Student: One phenylalanine on a strand of the target touches both chains of this antibody Fv. The target is an Activator of Hsp90 ATPase 1 family protein from Bacteroidota.

Target sequence: MVFSVINCNLSIRGNYMKLVEISAKINAPIEKVWKFWNDTEHVKKWNKASPNWHTPHAENDLRENGGFNIIMEAKDKSFSFDFSGRYTKVICQKEIAFTLGDQRKVDIIFNDKGDHIEIIETFEAEQENPIEMQQKGWQSILNNFKKYVESH

Starting design: VH: QVQLVQSGAEVKKPGSSVKVSCKASGGTSAQIQDSWVRQAPGQGLEYLGYIDPKHLTSRYNQKFKGRVTITADKSTSTAYMELSSLRSEDTAVYYCARYLIQFFLFSPFKYWGQGTMVTVSS VL: DVVMTQSPLSLPVTLGQPASISCRSSQSLAEGGFAQDLYWFQQRPGQSPRRLIYKASYRDSGVPDRFSGSGSGTDFTLKISRVEAEDVGVYYCMQLLSLPFTFGQGTKLEIK

Backbone model:
């Protein structure tokens, strides 16, 4: 009972989570997909939901318990967001998992189908924005990654 | 829930300065930018600028360039707006308002302070 | 600056009847094809502004479902399906696509 009371207090906001899934089919070899996903110079080019945004800074320590920090910014600097987290799983060319600063979990699976890569990204929804808006926004960034990888 | 409490009403003479505070209480894990908006009596709303207290970056409406300064004290969760070289047309209610940002998705102007009346008269 | 133009500026309405407020921007407010950076606020007499609608069409939590937003690009509409006495106040649209962020002139809703 004592442990339950303590855990309840520590997890009041985060005890229930809705999971959202997005995916993309990437026509590129797994080595290229993995490199472009994780290399900070590539991340700075693809990690945006629309042309009005850019990513001026990216750091990525790709290992279990390593951290990442990506600064996303509207081009007129009207808005800025620090997208950061800590890796909980890194399986080369297969899976990345991490927690965000607000404790939400993200899992990314890279399925090599032979003639393409299927990326499946699952994230815990935040409570501020509608789920549909979150899904569309996260999917837009994944789609931009697909476009970037397939054209470079 | 976030609450924004502003400093009290002020009466100022032309040519002087005013500094309005906005203290936040209540927590959120979302990233935050604080904005300032004013409303002259019987008039509409006008944007002044913002500060991101995490990155210490500020941007201002160019209409007020050189006269407005927006700052923040992270340790007290308080933002400040200072307007210098006051004129009678600066008489207005000044509001602070807060943006919540989650991975480029944002929830702008969800929380507003109660407003601070600044009267500029000779 | 992006100019936001509201119509009408004064809107007398009979209780229980619908109301519609138009907002037009001098340039498109679309961001990336999935969102419109257009917001609606209500300011009741003597109160701070209250957000009603965000991203053109998403109703804020606690806002009655008689309020709805629609539109895209440069033309946007706020509708109230059945006006109630508590709806008296001034309504503002606002764009947040580019600095400086700008408001419409406001529409004063009154009961006839």
């Amino acid at each position: 009972m004592v442990f339950s009371v303590i855990n309840c207090n520590l997890s009041i906001r985060g005890n229930y989570m809705k999971l959202v899934e997005i995916s993309a089919k990437i026509n590129a070899p797994i080595e290229k997909v993995w490199k472009f996903w994780n290399d900070t110079e590539h991340v700075k080019k693809w990690n945006k939901a629309s042309p009005n945004w850019h990513t001026p800074h990216a750091e990525n320590d790709l290992r279990e318990n390593g951290g990442f920090n990506i600064i996303m910014e509207a081009k007129d600097k009207s808005f800025s967001f620090d997208f950061s987290g800590r890796y909980t799983k890194v399986i080369c060319q297969k899976e990345i998992a991490f927690t965000l600063g607000d404790q939400r979990k993200v899992d990314i699976i890279f399925n090599d189908k032979g003639d393409h890569i299927e990326i499946i990204e699952t994230f815990e929804a935040e409570q501020e924005n509608p789920i549909e808006m979150q899904q569309k926004g996260w999917q837009s960034i994944l789609n931009n990654f697909k476009k970037y990888v397939e054209s470079h | 829930q976030v609450q924004l409490v502003q400093s009290g009403a002020e009466v100022k003479k032309p040519g002087s300065s005013v500094k309005v505070s906005c203290k936040a209480s209540g927590g959120t894990s979302a990233q935050i930018q604080d904005s300032w908006v004013r409303q002259a009596p019987g008039q509409g709303l006008e944007y002044l600028g913002y500060i991101d207290p995490k990155h210490l970056t500020s941007r201002y409406n160019q209409k007020f360039k050189g006269r407005v300064t927006i700052t923040a004290d992270k340790s007290t969760s308080t933002a400040y707006m200072e307007l210098s070289s006051l004129r009678s047309e600066d008489t207005a209610v000044y509001y602070c308002a807060r943006y919540l940002i989650q991975f480029f998705l944002f929830s702008p102007f969800k929380y507003w302070g109660q407003g601070t009346m600044v009267t500029v008269s000779s | 600056d992006v100019v936001m133009t509201q119509s009408p500026l004064s809107l007398p309405v009979t209780l229980g009847q619908p109301a519609s407020i138009s907002c037009r921007s001098s340039q498109s407010l679309a961001e990336g094809g999935f969102a419109q950076d257009l917001y609606w606020f209500q300011q009741r007499p003597g109160q701070s502004p209250r957000r009603l609608i965000y991203k053109a069409s998403y109703r804020d939590s606690g806002v009655p479902d008689r309020f709805s937003g629609s539109g895209s690009g440069t033309d946007f509409t706020l509708k109230i399906s059945r006006v109630e006495a508590e709806d008296v106040g001034v309504y503002y649209c606002m764009q947040l696509l580019s600095l400086p962020f700008t408001f419409g002139q406001g529409t004063k809703l009154e009961i006839k």

Tutor: That is Phe79, numbering sequentially along each chain. I label antibody residues heavy or light; the rest are the target's. Every structure and outcome here is computed, with nothing measured.

Student: The first variant is heavy Phe106Pro, in CDR-H3, where the phenylalanine rests against Phe79. What happens?

Tutor: It is predicted to improve binding and becomes the parent sequence, the basis for further swaps. Proline keeps the contact, heavy Ile101 also reaches Phe79, heavy His55 hydrogen-bonds to Asp82, and light Arg51 forms a salt bridge with Glu128. Proline may stiffen the loop in a suitable shape.

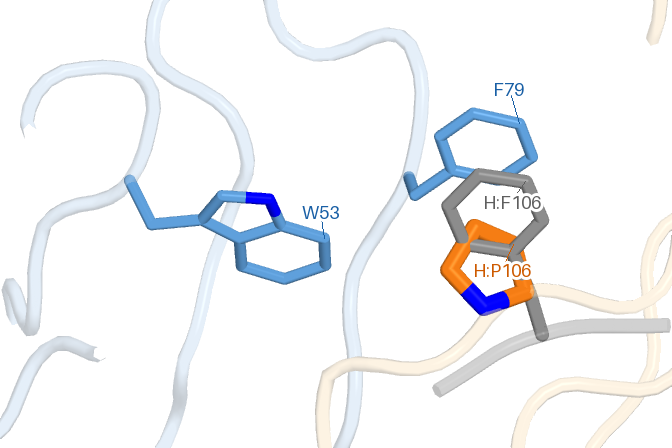
Heavy Phe106Pro, with the old side chain gray, the new one orange, and target Trp53 and Phe79 blue. These views use one predicted model apiece and draw its polar contacts as dashes; the description keeps to bonds found in a majority of the models.

Student: Light Leu96, in CDR-L3, also touches Phe79. What about Leu96Ala?

Tutor: That is expected to help, so it joins the parent sequence. Alanine makes no lasting target contact and light Phe101 leaves Phe79, but heavy Phe104 gains Trp138. Less bulk may let neighboring loops settle.

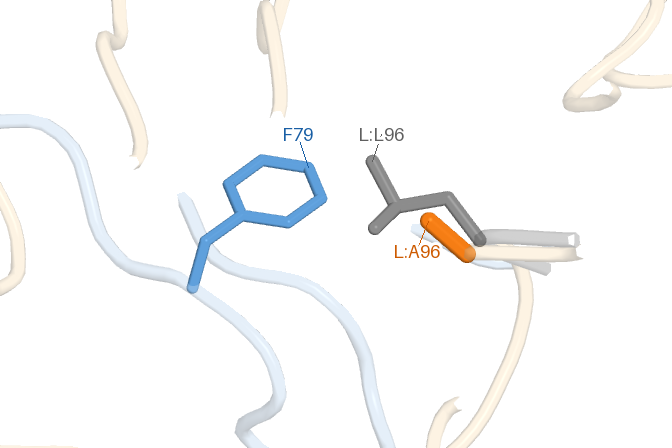
Light Leu96Ala beside target Phe79.

Student: And light Tyr58Asn, in CDR-L2, where tyrosine lies against Pro130 and Met133?

Tutor: It is predicted to be harmless, though it isn't kept. Asparagine retains only Pro130, suggesting that this contact with Met133 is dispensable.

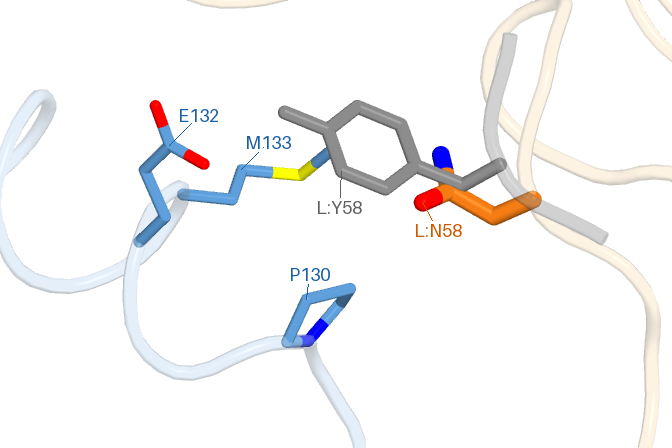
Light Tyr58Asn near target Pro130, Glu132 and Met133.

Student: Light Phe34, in CDR-L1, covers Ala49, Lys136 and Gly137. How does Phe34Gln fare?

Tutor: It is expected to hurt. Glutamine finds no steady partner, and heavy Phe104 loses Trp138. A flat ring probably covers small residues such as alanine and glycine better than a flexible amide can.

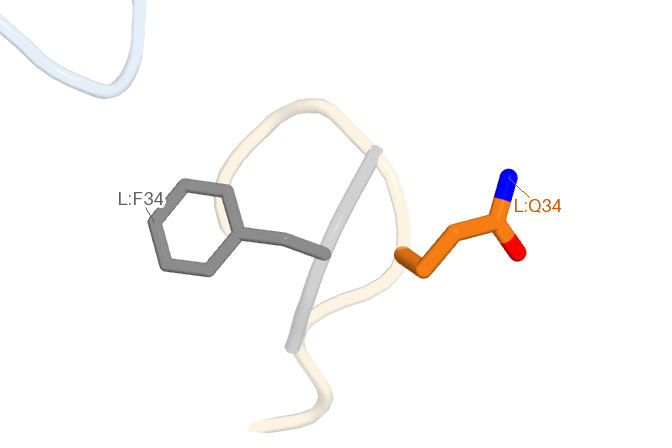
Light Phe34Gln, with the old binder superimposed on the new pose.

Student: Heavy Gln33, in CDR-H1, touches Phe79 and hydrogen-bonds to the Ser78 backbone. What does Gln33Leu do?

Tutor: This swap is predicted to impair binding. Leucine still meets Phe79 but cannot make that bond, and heavy Tyr50 lets go of Lys77 and Ser78. New contacts elsewhere apparently don't compensate for a looser hold on this target loop.

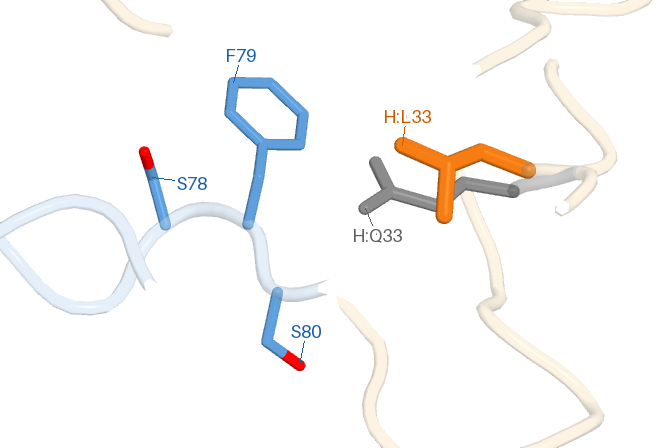
Heavy Gln33Leu alongside target Ser78, Phe79 and Ser80.

Student: What about light Glu31Phe, in CDR-L1, where glutamate hydrogen-bonds to Trp53?

Tutor: Little change in binding is expected, and the parent sequence stands. The ring sits against Ser50 and Trp53, perhaps trading a hydrogen bond for packing of similar worth.

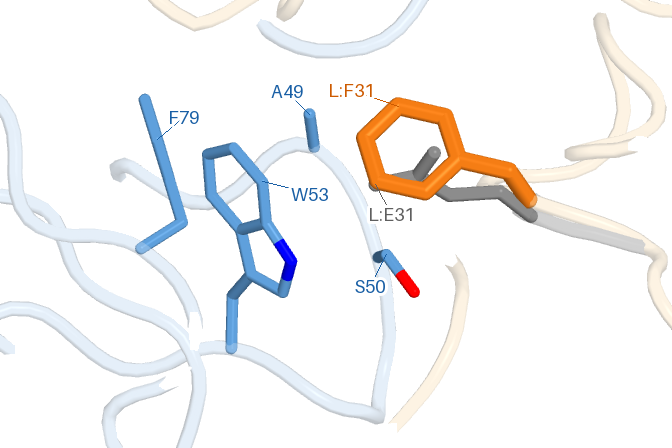
Light Glu31Phe near target Ala49, Ser50, Trp53 and Phe79.

Student: Heavy Gln31, in CDR-H1, touches Phe81 and Asp82 and hydrogen-bonds to the latter's backbone. What follows from Gln31Asp?

Tutor: It is predicted to be harmful. Aspartate keeps Phe81 and the backbone bond, but packing against Asp82 goes, as does the bond from heavy His55. Repulsion between the two aspartates is a plausible cause.

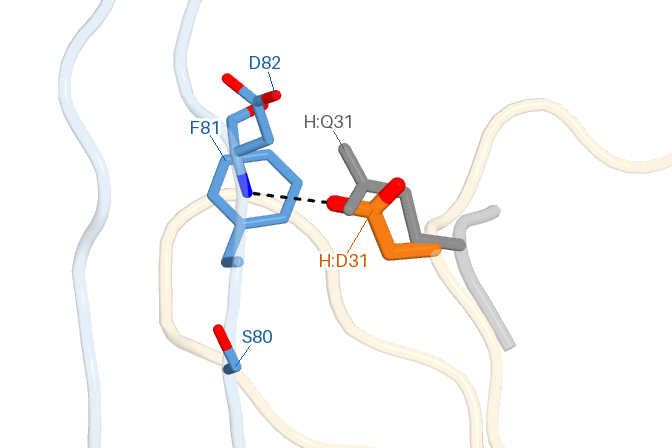
Heavy Gln31Asp beside target Ser80, Phe81 and Asp82.

Student: And the opposite charge in place of that glutamine, heavy Gln31Lys?

Tutor: That too is expected to hurt. Lysine only grazes Ser80 and Asp82, while heavy Gln33 loses Ser78 and Phe79. With both charges disfavored, glutamine's shape and neutral amide seem to be what suits this strand.

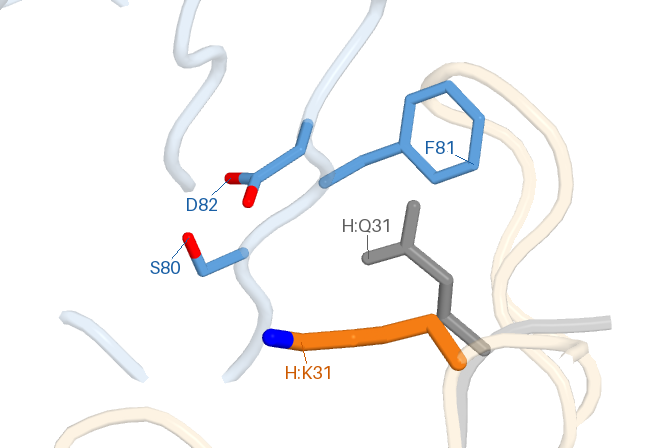
Heavy Gln31Lys beside target Ser80, Phe81 and Asp82.

Student: Heavy Phe103, in CDR-H3, nestles among Met72, Phe81, Phe83, Trp138 and Ile141. What does Phe103Tyr change?

Tutor: It is predicted to be harmless, without earning a place in the parent sequence. Tyrosine meets the same residues, so this hydrophobic pocket appears to tolerate a hydroxyl.

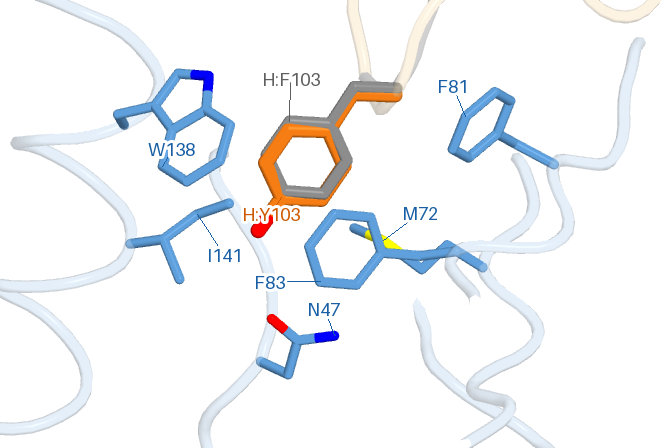
Heavy Phe103Tyr among target Met72, Phe81, Phe83, Trp138 and Ile141.

Student: Nearby, heavy Ile101 leans on Phe79 and Phe81. How about Ile101Trp?

Tutor: It is predicted to impair binding severely. Tryptophan adds Trp53 and Ser80, but heavy Gln31 and heavy His55 lose contacts with Asp82, and heavy Tyr50 with Ser78. The large ring probably wedges neighboring loops away.

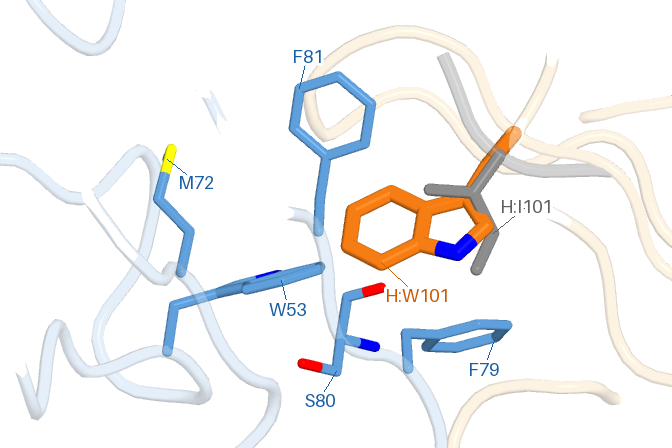
Heavy Ile101Trp among target Trp53, Phe79, Ser80 and Phe81.

Student: Light Gly32, in CDR-L1, just brushes Ser50. What happens with Gly32Gln?

Tutor: The swap is expected to hurt. Glutamine reaches Pro51, while heavy Arg59 stops packing against Lys77. These contacts don't clearly explain it; the loop may need glycine's backbone freedom.

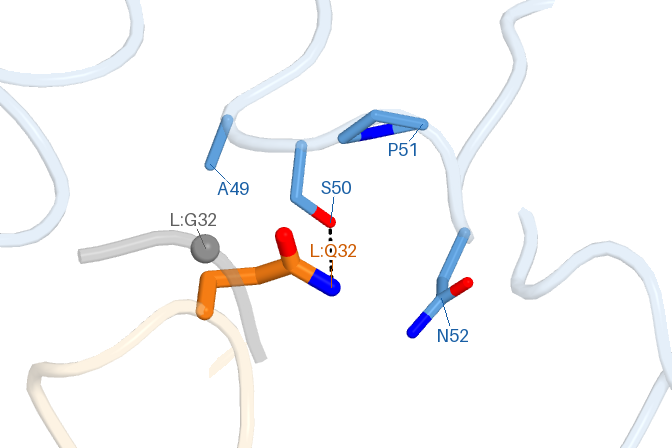
Light Gly32Gln near target Ala49, Ser50, Pro51 and Asn52.

Student: Heavy Leu105, in CDR-H3, fits against Asn129, Met133 and Gln134. And Leu105Lys?

Tutor: That is predicted to be very harmful. Lysine abandons those partners and only skims Gly137, while heavy Gln102 loses Glu126 and heavy Phe104 loses Trp53. This spot at the start of the target's helix likely prefers a compact, nonpolar group.

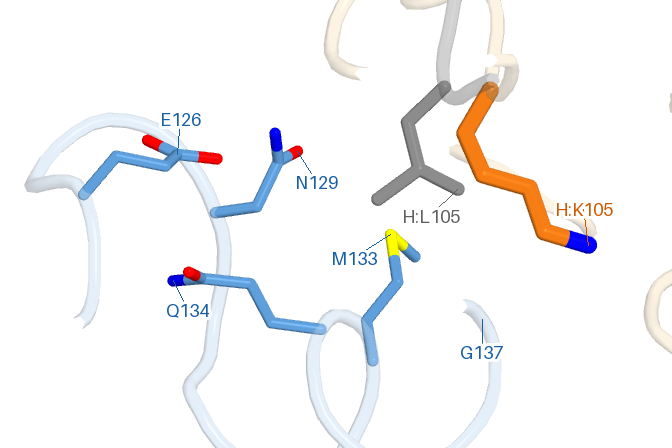
Heavy Leu105Lys near target Asn129, Met133, Gln134 and Gly137.

Student: Heavy Tyr99, earlier in CDR-H3, is another neighbor of Phe79. What does Tyr99Thr do?

Tutor: It is expected to help greatly and enters the parent sequence. Threonine still touches Phe79, light Phe101 returns there, light Phe34 adds Ser50, and heavy Lys110 packs against Glu128, although light Glu31 loses its bond to Trp53. A smaller side chain may relieve crowding around Phe79.

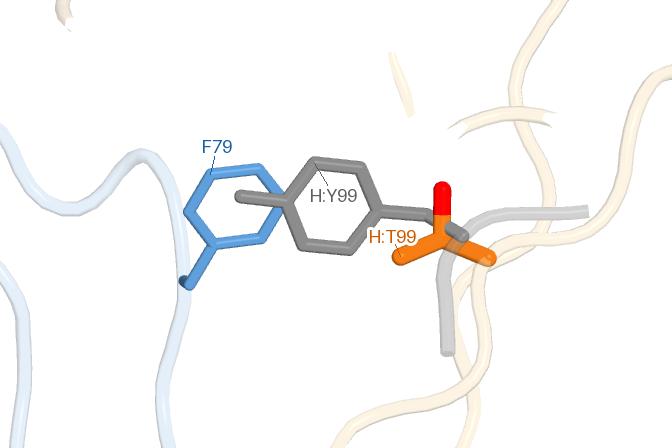
Heavy Tyr99Thr beside target Phe79.

Student: Light Phe34 now spans Ala49, Ser50, Lys136 and Gly137. What about Phe34Tyr?

Tutor: Predicted binding is about the same, so phenylalanine stays. Tyrosine preserves all those contacts. Set beside the glutamine variant, this suggests that the ring is what matters.

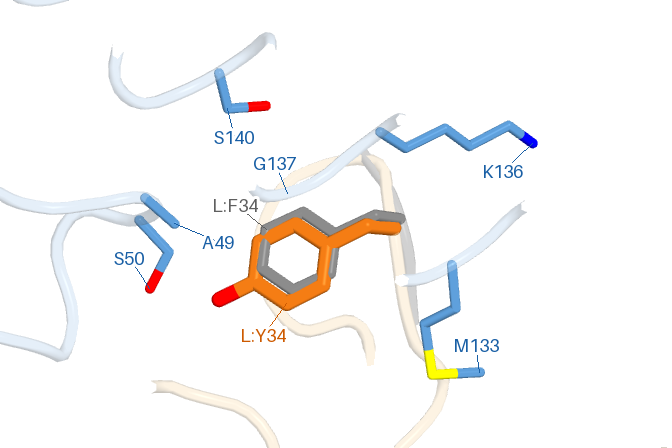
Light Phe34Tyr near target Ala49, Ser50, Lys136 and Gly137.

Student: Back in the pocket lined by Met72, Phe81, Phe83, Trp138 and Ile141, how does heavy Phe103Ser fare?

Tutor: It is predicted to be harmless, but isn't carried forward. Serine retains only Phe81, and heavy Pro106 picks up Trp53. The contacts don't explain why losing so much packing costs so little.

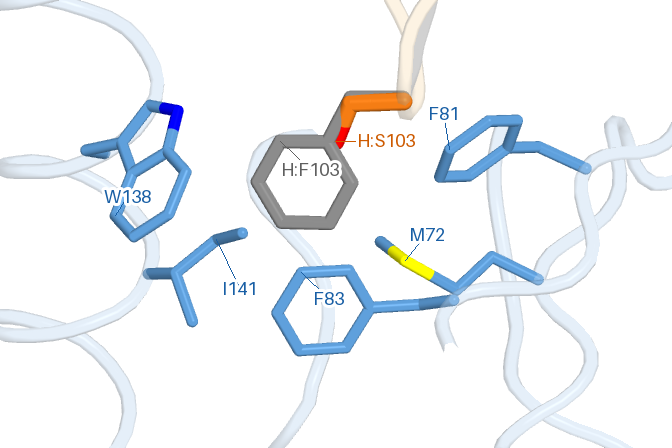
Heavy Phe103Ser among target Met72, Phe81, Phe83, Trp138 and Ile141.

Student: Heavy Lys54, in CDR-H2, forms a salt bridge with Asp82. What comes of Lys54Asn?

Tutor: It is expected to be neutral, leaving the parent sequence as it is. Asparagine has no stable target contact. The bridge may add little, as is common when water competes for the charges.

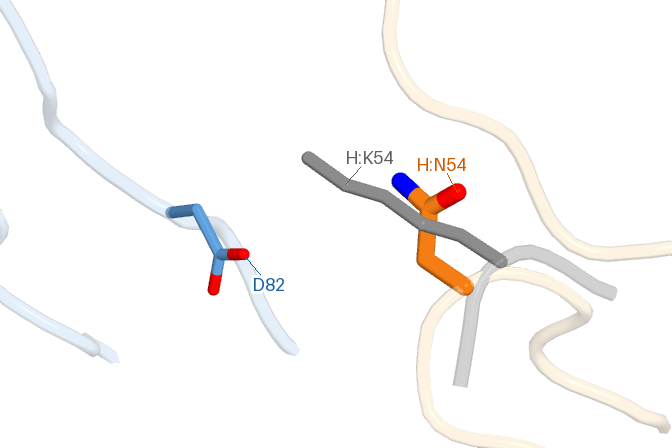
Heavy Lys54Asn near target Asp82.

Student: Heavy Leu105 still meets Asn129, Met133 and Gln134, and its backbone hydrogen-bonds to Asn129. What about Leu105Arg?

Tutor: It is predicted to impair binding. Arginine holds only Met133, and light Phe34 slips off Gly137. As with lysine, a long, charged side chain seems a poor substitute for leucine.

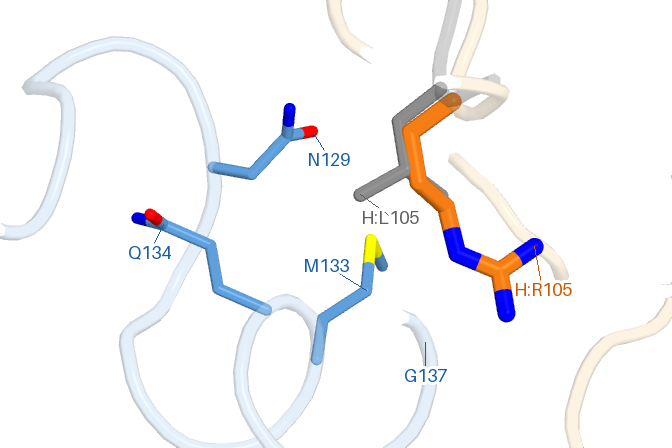
Heavy Leu105Arg near target Asn129, Met133, Gln134 and Gly137.

Student: Which design ranks highest overall?

Tutor: The one with heavy Tyr99Thr + heavy Phe106Pro + light Leu96Ala, which is predicted to bind far better than the start and has a confidently modelled interface.

Final design: VH: QVQLVQSGAEVKKPGSSVKVSCKASGGTSAQIQDSWVRQAPGQGLEYLGYIDPKHLTSRYNQKFKGRVTITADKSTSTAYMELSSLRSEDTAVYYCARTLIQFFLPSPFKYWGQGTMVTVSS VL: DVVMTQSPLSLPVTLGQPASISCRSSQSLAEGGFAQDLYWFQQRPGQSPRRLIYKASYRDSGVPDRFSGSGSGTDFTLKISRVEAEDVGVYYCMQALSLPFTFGQGTKLEIK

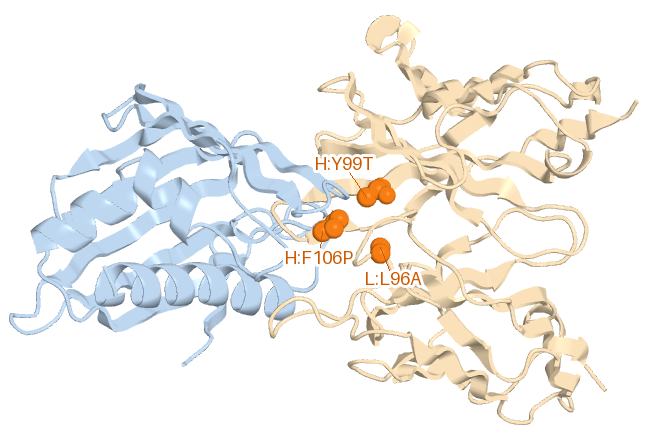
The whole final complex, with the target pale blue, the binder pale orange, and side chains that differ from the start as orange spheres.

Student: So what does this target want from a binder?

Tutor: The predictions favor modest side chains around Phe79: threonine at heavy 99, proline at heavy 106, alanine at light 96 and isoleucine at heavy 101. Along the helix, they favor nonpolar leucine at heavy 105 and an aromatic ring at light 34. They also prefer glutamines at heavy 31 and 33, which hydrogen-bond to the target's backbone.

Heavy Phe104 packs broadly, and heavy Ser107 and heavy Lys110 engage Glu128, but no variant tests them. Heavy 54 and 103 and light 31 and 58 tolerate the swaps tried, so even extensive contact need not make a side chain essential.

The predictions argue against bulk around Phe79, either charge at heavy 31, positive charge at heavy 105, leucine at heavy 33, and glutamine in place of light Gly32 or light Phe34.